# A helical minibinder against an RsbRD N-terminal domain protein

The starting design is a 94-residue minibinder that lays two helices against a bacterial target, an RsbT co-antagonist protein RsbRD N-terminal domain-containing protein. The target sequence may represent a single domain. All structures and outcomes described here come from computation, not experiment.

Target sequence: MLMMLQDLLRKNKTAILEKWFHFILETYPANTATMMRKDKNQFTNPVGSTISREIEVLFKNLCEGSQDETCQASLDSILKIRSVQDFSPSKAVEFIFLLKRAIGETLKDEICKGSVVDDWLKFQSKIDDLALQTFDIYMDCREKICEIRVNQARAEKEMALRMMERMNPSKEKRLKEED

Starting design: KKKKKKKKEKKIQEFIKDFIEFLSEFIKKHKKKKKKKKKGDDDDDEEDNEQIIFALEQYSQLIEWEAFNLSPESRPFIRIVIIVIELLLKELKN

The predicted pose of the binder on its target:
């Protein structure tokens, strides 16, 4: 039980985050993944820079105990991006589970020794809970984007109808008088 | 209401600042390419154009969230950014 798993996670933070980032990029088409991997500049690769920064925040909060507001802000940043990229709900949330793979590959030998297995199972449950939270935030982002798009279509339709009314004001007046 | 409106305009200004910084780096890279083109190496041009198109497509996706709560004051700036992105993509995809 001990602080052994937490110490291993902290000691291997950089390697775990590098693997996690690369697995997330693999959820994109190959050409996009290659470009996001190459470019370290936040102004020419704002999406890759945001993902890299926010997964570090998520990892630290998982290891040190949750600050729900900080985790929610980081998830919101990533999921706003994935929501405009039109990922399905499962593909949008998938990146959370890739952390299990990144940790499992980095700490394979320590997990196989068995002294941290129980703590590892508990940590995986924390990751599962984060994935459920991620799904809820993604669906909220999708609802908001859909609302924006519907409101834009309604505004365009209303403007077109007002222009039609201006073109035929006498015809509309006649119809009302016949009633 | 006025405080929330100013906070949203600050986020739009930060997005525009980031996009302008991107344009500055793009212009610097393009000037270096003109000097190198005297050797007739065209393979680097295609790869660089793909990188620039990639960045522009990211800003095109991200701007949808910034357009969510447009005020009348912010609307012309966002339209200008959208037009610039479209013109650059059209030019680079030739």
């Amino acid at each position: 039980m001990l602080m052994m798993l937490q110490d291993l996670l902290r000691k291997n933070k950089t390697a775990i985050l590098e693997k996690w980032f690369h697995f997330i990029l693999e959820t994109y088409p190959a050409n996009t993944a290659t470009m996001m991997r190459k470019d370290k500049n936040q102004f020419t690769n704002p999406v890759g820079s945001t993902i890299s920064r926010e997964i570090e925040v998520l990892f630290k909060n998982l290891c040190e105990g949750s600050q729900d507001e900080t985790c929610q802000a980081s998830l919101d940043s990533i999921l706003k991006i994935r929501s405009v990229q039109d990922f399905s709900p499962s593909k949008a949330v998938e990146f959370i589970f890739l952390l299990k793979r990144a940790i499992g590959e980095t700490l394979k030998d320590e997990i196989c020794k068995g002294s941290v297995v129980d703590d590892w199972l508990k940590f995986q449950s924390k990751i599962d809970d984060l994935a459920l939270q991620t799904f809820d935030i993604y669906m909220d982002c999708r609802e908001k984007i859909c609302e924006i798009r519907v409101n834009q279509a309604r505004a365009e339709k209303e403007m077109a109808l007002r222009m039609m009314e201006r073109m035929n004001p006498s015809k509309e007046k006649r119809l009302k008088e016949e009633d | 209401k006025k405080k929330k409106k100013k906070k949203k305009e600050k986020k739009i200004q930060e997005f525009i600042k980031d996009f302008i910084e991107f344009l500055s780096e793009f212009i610097k890279k393009h000037k270096k390419k003109k000097k190198k083109k005297k050797k007739g190496d065209d393979d680097d041009d295609e790869e660089d154009n793909e990188q620039i198109i990639f960045a522009l497509e990211q800003y095109s996706q991200l701007i949808e969230w910034e357009a969510f709560n447009l005020s009348p004051e912010s609307r012309p700036f966002i339209r200008i950014v959208i037009i610039v992105i479209e013109l650059l993509l059209k030019e680079l995809k030739n």

Binder helix 1 rests on a target loop: Asp18, Glu21 and Phe22 meet the loop's Phe43, and Glu25 hydrogen-bonds to its Asn41. Helix 2 spans a longer stretch. Its Glu47 and Phe54 engage the target helix bearing Met35 and Lys38, while its Gln58, Tyr59 and Leu62 gather around target Pro46. Farther along, binder Glu64, Trp65 and Phe68 reach the target helix carrying Ile145 and Ile148.

Each step mutates the current lead, the best design so far, and is compared with it.

## Helix 2 and the loop beyond it

Step 1 combines E47K and E64Y, and predicted binding is weaker. Both binder glutamates form salt bridges, Glu47 with target Lys38 and Glu64 with target Arg149. The new lysine finds no stable partner, while the tyrosine lies against target Val84, Ile145 and Ile148. The added nonpolar contact apparently fails to repay the lost charge pairs, though the cost cannot be divided between the mutations. Neither is kept.

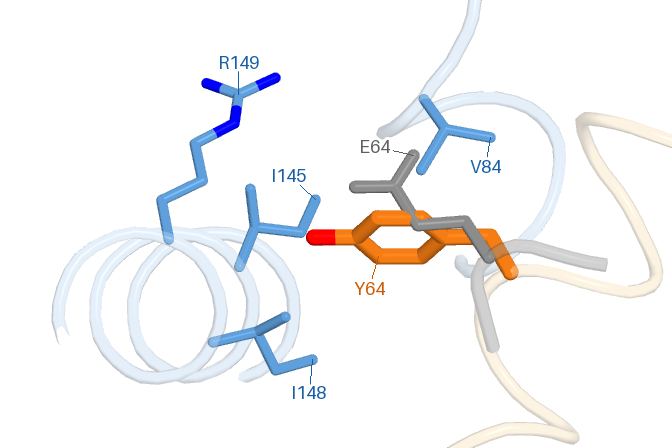
Close-up of E64Y with target Val84, Ile145, Ile148 and Arg149, showing the old side chain in gray, the new one in orange and target residues in blue. Only one of the repeated predictions is pictured each time, with dashes for its possible hydrogen bonds; the text counts only contacts that most of the models share.

In step 2, F54Y and A55L together are predicted to be severely damaging. In the current lead, Phe54 nestles against target Met35, Met36 and Asn45, and Ala55 touches target Thr44. The variant cannot be placed reliably on the target and is dropped. Both side chains grow, so crowding is plausible, but either could be responsible.

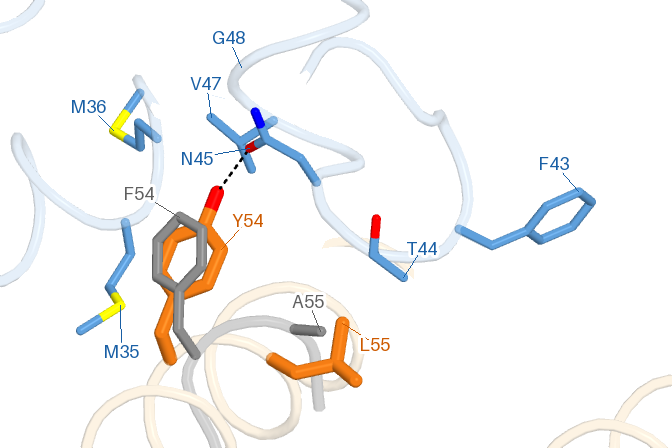
Close-up of F54Y and A55L with target Met35, Met36, Phe43, Thr44, Asn45, Val47 and Gly48.

With A55R and F68Y in step 3, the modelled interface deteriorates. Arg55 still meets target Thr44, and Tyr68 adds target Lys144 to the existing Ile148 contact. Binder Gln61 and Arg79 also gain packing, but Asp18, Glu21 and Phe22 all lose hold of target Phe43. The release of helix 1 may outweigh the gains, and the starting design remains the current lead.

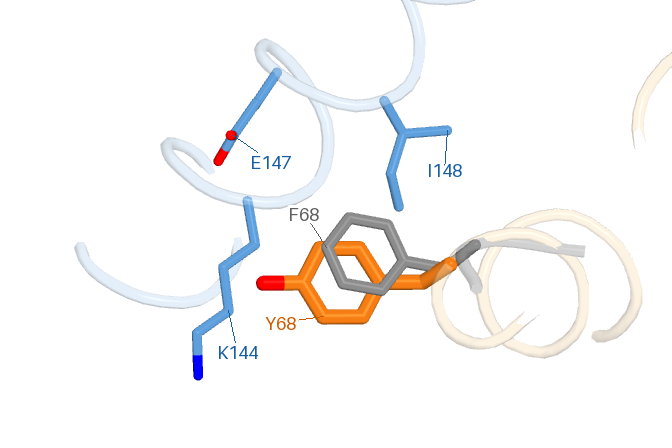
Close-up of F68Y with target Lys144, Glu147 and Ile148.

Step 4 makes the single mutation A55S, which is predicted to be advantageous. Serine preserves alanine's contact with target Thr44 and adds a hydrogen bond to that residue's backbone. A hydroxyl on a short side chain seems well suited to this spot, satisfying a polar group of the loop with little extra bulk. This variant becomes the current lead.

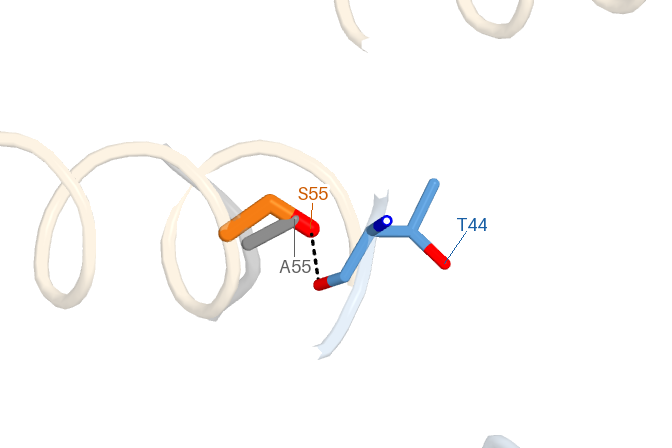
Close-up of A55S with target Thr44.

## The middle of helix 2

Q51L, in step 5, is predicted to impair binding. Binder Gln51 only grazes target Asp39, whereas leucine presses against Met35, Asp39 and Asn45, and the whole binder shifts. Its Phe15, Phe19 and Ile52 gain contacts with the target loop, but its Glu21 leaves target Phe43 and its Phe54 leaves target Met35. The new packing may come at the price of a poorer overall fit, so Gln51 stays.

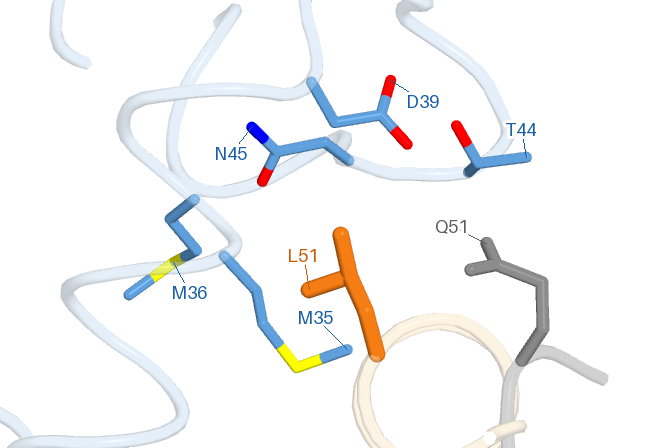
Close-up of Q51L, with the old binder laid onto the new pose, showing target Met35, Met36, Asp39, Thr44 and Asn45.

Step 6 pairs D18E with Q58Y, and the predicted effect is strongly negative. No dependable pose emerges, and the pair is discarded. Asp18 normally touches target Phe43, while Gln58 sits against target Pro46 and hydrogen-bonds to Asn45 and the Val47 backbone. A rigid tyrosine ring is unlikely to reproduce the bonds of that amide, although a contribution from D18E cannot be excluded.

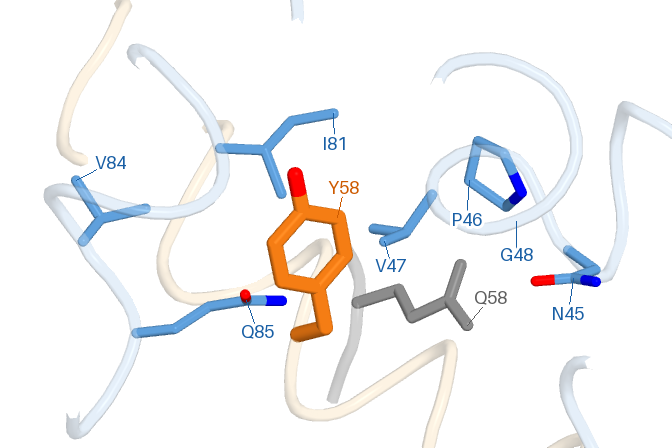
Close-up of Q58Y, with the variant laid onto the earlier design's pose, showing target Asn45, Pro46, Val47, Gly48, Ile81, Val84 and Gln85.

For F54M with L62W, in step 7, predicted binding is much weaker. The mutations replace the ring beside target Met35 and Met36 with a flexible chain, and the leucine on target Pro46 with a large indole. The binder's placement becomes uncertain. Tryptophan may be too big for its site, but the two effects cannot be separated, and the current lead stands.

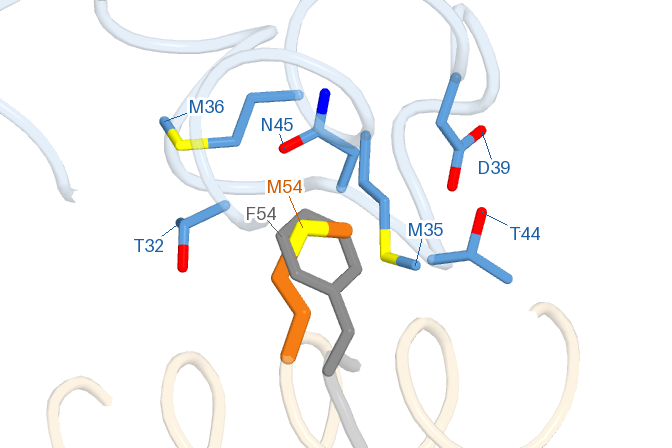
Close-up of F54M with target Thr32, Met35, Met36, Asp39, Thr44 and Asn45.

## Around the target's Phe43 loop

Step 8 introduces K11E and E25I, and the modelled interface improves. Binder Lys11 lies near the like-charged target Lys80, and glutamate removes that likely repulsion without forming a lasting contact of its own. Glu25, which in the current lead only brushes target Asn41 and Thr44, gives way to an isoleucine that packs against Phe43 and Thr44. Binder Glu64 also gains packing against target Arg149. Charge relief and nonpolar cover for the loop could each help, and both mutations are carried forward.

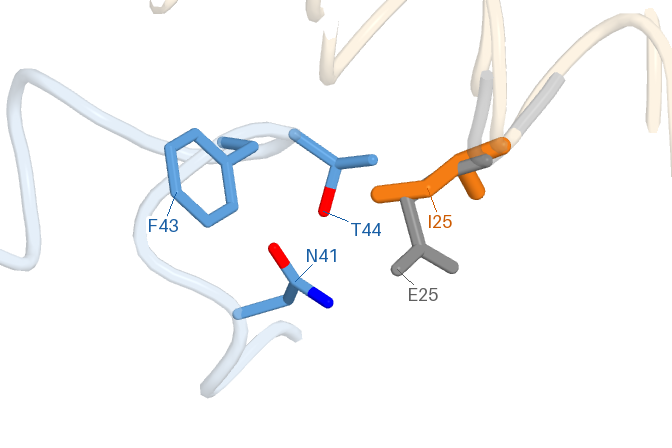
Close-up of E25I with target Asn41, Phe43 and Thr44.

Y59F alone, in step 9, is predicted to impair binding severely. Binder Tyr59 lies against target Phe43 and Pro46 and hydrogen-bonds to the Phe43 backbone. Phenylalanine lacks only the hydroxyl, yet the variant has no trustworthy pose. That hydrogen bond therefore appears central to positioning the binder, and the tyrosine is retained.

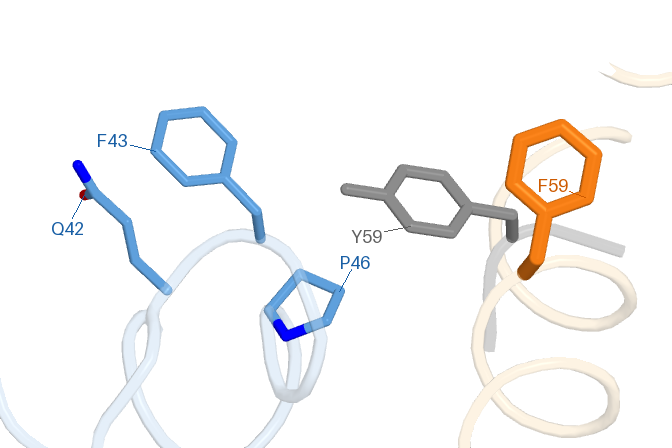
Close-up of Y59F with target Gln42, Phe43 and Pro46.

Step 10 tests F22I, and the modelled interface deteriorates sharply. Binder Phe22 reaches target Phe43 and Thr44, but the shorter, branched isoleucine holds neither. Binder Asp18 and Glu21 also lose target Phe43, and Ile25 loses target Thr44. A new salt bridge from binder Arg79 to target Glu156 does not compensate. The ring seems to seat its whole stretch of helix 1 on the loop, and it stays.

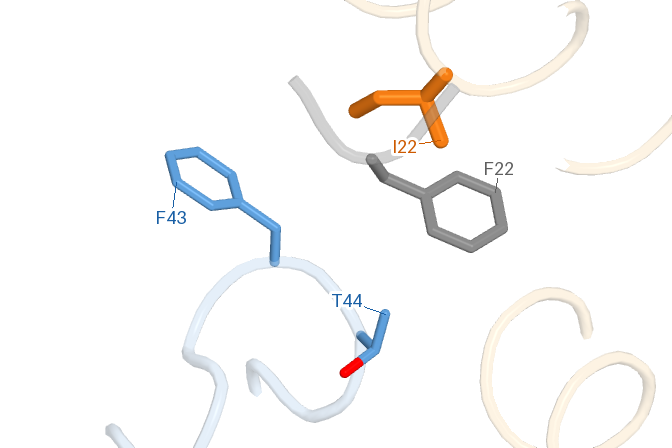
Close-up of F22I with target Phe43 and Thr44.

## Facing the target's Met35 and Asp39

In step 11, Q51K is predicted to be tolerated, with no clear gain. Gln51 hydrogen-bonds to target Asp39 in the current lead. Lysine could in principle pair with that acid, but it settles on no partner, and binder Glu64 loses its packing on target Ile145 and Arg149. These contacts appear to be dispensable here. The current lead is unchanged.

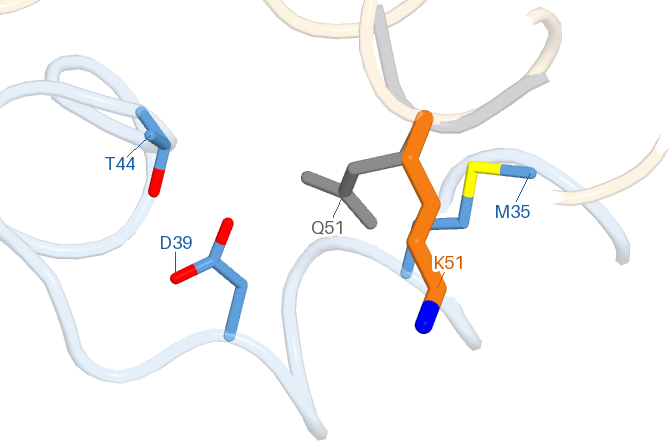
Close-up of Q51K with target Met35, Asp39 and Thr44.

Step 12 brings F26I and F54V, and predicted binding is stronger. Position 26 has no persistent target contact before or after. At position 54, phenylalanine touches target Thr32, Met35, Met36 and Asn45, while valine keeps only Thr32 and Met35. Binder Glu64 again gives up packing on target Ile145 and Arg149. The contacts do not explain the gain: a compact valine might ease the fit, or Ile26 might act within the binder. Both mutations enter the current lead.

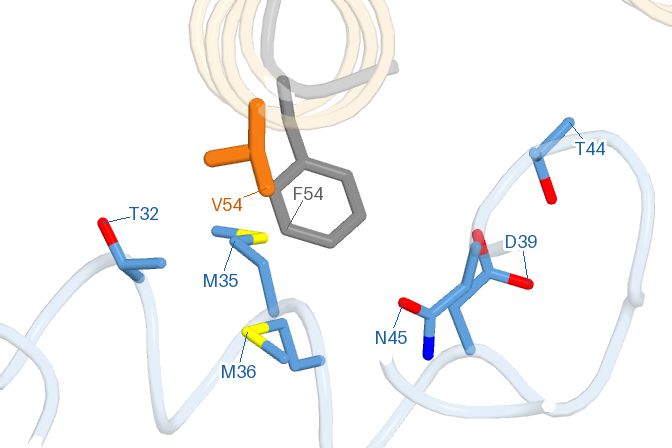
Close-up of F54V with target Thr32, Met35, Met36, Asp39, Thr44 and Asn45.

F22I returns alongside Q51S in step 13, and the predicted effect is negative. Gln51 now packs on target Met35 as well as bonding to Asp39, whereas serine scarcely reaches Met35. Ile22 again fails to engage the loop, and the same neighbouring contacts disappear as in step 10. Binder Lys29, Glu64 and Ala67 pick up target Thr44, Ile145 and Ile148, respectively. The repeated pattern suggests that losing Phe22 is the main problem, though the serine's share is unknown. The pair is set aside.

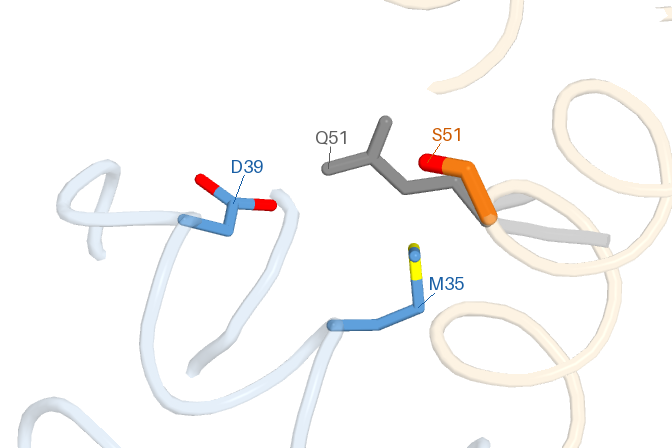
Close-up of Q51S with target Met35 and Asp39.

Step 14 combines Q51H and L62M, leaving predicted binding about the same. Histidine takes over glutamine's packing on target Met35 and its hydrogen bond to Asp39, and methionine takes leucine's place on target Pro46. Binder Glu64 regains contact with target Ile145. Each replacement does much the same job as the original, and neither is adopted.

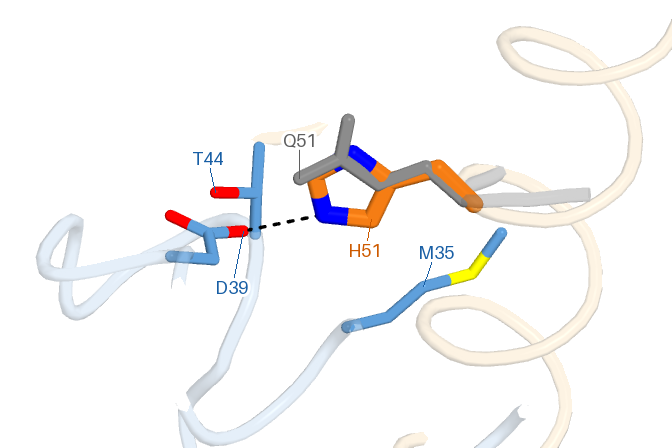
Close-up of Q51H with target Met35, Asp39 and Thr44.

## The interface edges and the Pro46 contact

The mutations of step 15, E50Y and F68I, are predicted to be tolerated without benefit. Binder Glu50 only skims target Asn31 and Met35, and tyrosine makes no consistent contact. Isoleucine, like the phenylalanine it replaces, rests on target Ile148, suggesting that this nonpolar contact needs no ring. The current lead is retained.

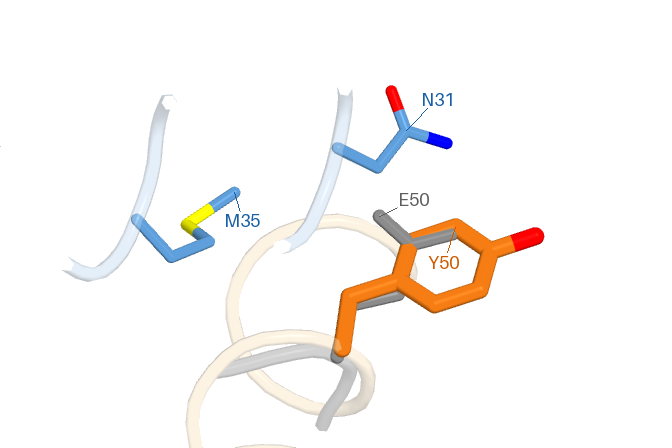
Close-up of E50Y with target Asn31 and Met35.

Step 16 isolates L62M, and the predicted effect is neutral. Methionine covers target Pro46 as leucine does, consistent with step 14 and with a site that accepts a medium-sized nonpolar chain. Leu62 stays.

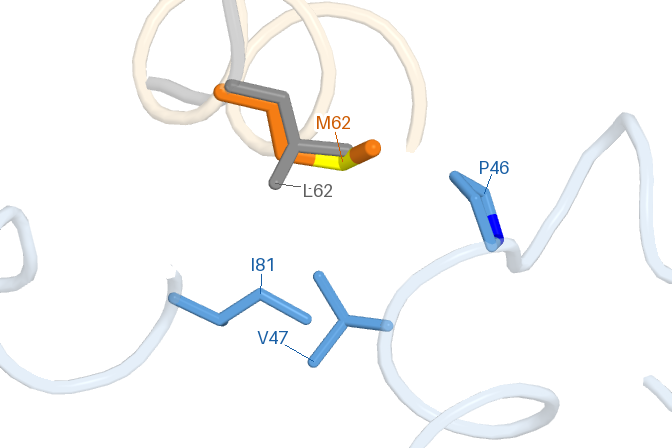
Close-up of L62M with target Pro46, Val47 and Ile81.

## The resulting design

The best design overall comes from step 12 and carries K11E, E25I, F26I, F54V and A55S. Its predicted binding is far stronger than that of the starting design, and its interface is modelled with confidence.

Final design: KKKKKKKKEKEIQEFIKDFIEFLSIIIKKHKKKKKKKKKGDDDDDEEDNEQIIVSLEQYSQLIEWEAFNLSPESRPFIRIVIIVIELLLKELKN

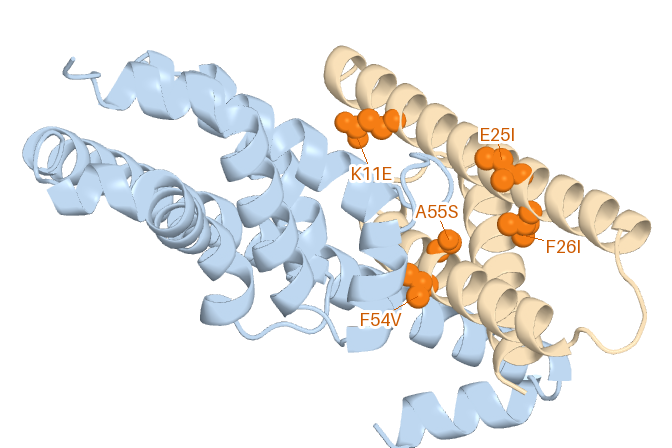
The whole final complex, with the target in pale blue, the binder in pale orange and the side chains that differ from the start as orange spheres.

## What the target asks of a binder

The predictions favor a close grip on the target's Phe43–Val47 segment. The clearest evidence supports an aromatic ring at binder position 22, a tyrosine with its hydroxyl at 59, and a small hydrogen-bonding serine at 55. Gln58 adds hydrogen bonds to the same segment and seems worth preserving. Isoleucine at 25 with glutamate at 11 is favored as a pair, as is valine at 54 with isoleucine at 26.

Beyond this core, the modelled interface keeps acidic residues at binder positions 47 and 64, opposite target Lys38 and Arg149. Binder Trp65 bonds to the target's Lys80 backbone and packs against Val84, Cys141, Lys144 and Ile145, though its importance is untested. There is more freedom at 62 (leucine or methionine), 68 (phenylalanine or isoleucine) and 51 (glutamine, histidine or lysine).

The predictions argue against removing the ring at 22 or the hydroxyl at 59, placing leucine at 51, or giving up both salt bridges. Bulkier residues at 54, 55, 58 and 62 also warrant caution, although they appear only in paired mutations. Against this target, added contacts are a poor trade when they loosen the binder's modelled hold on the Phe43 loop.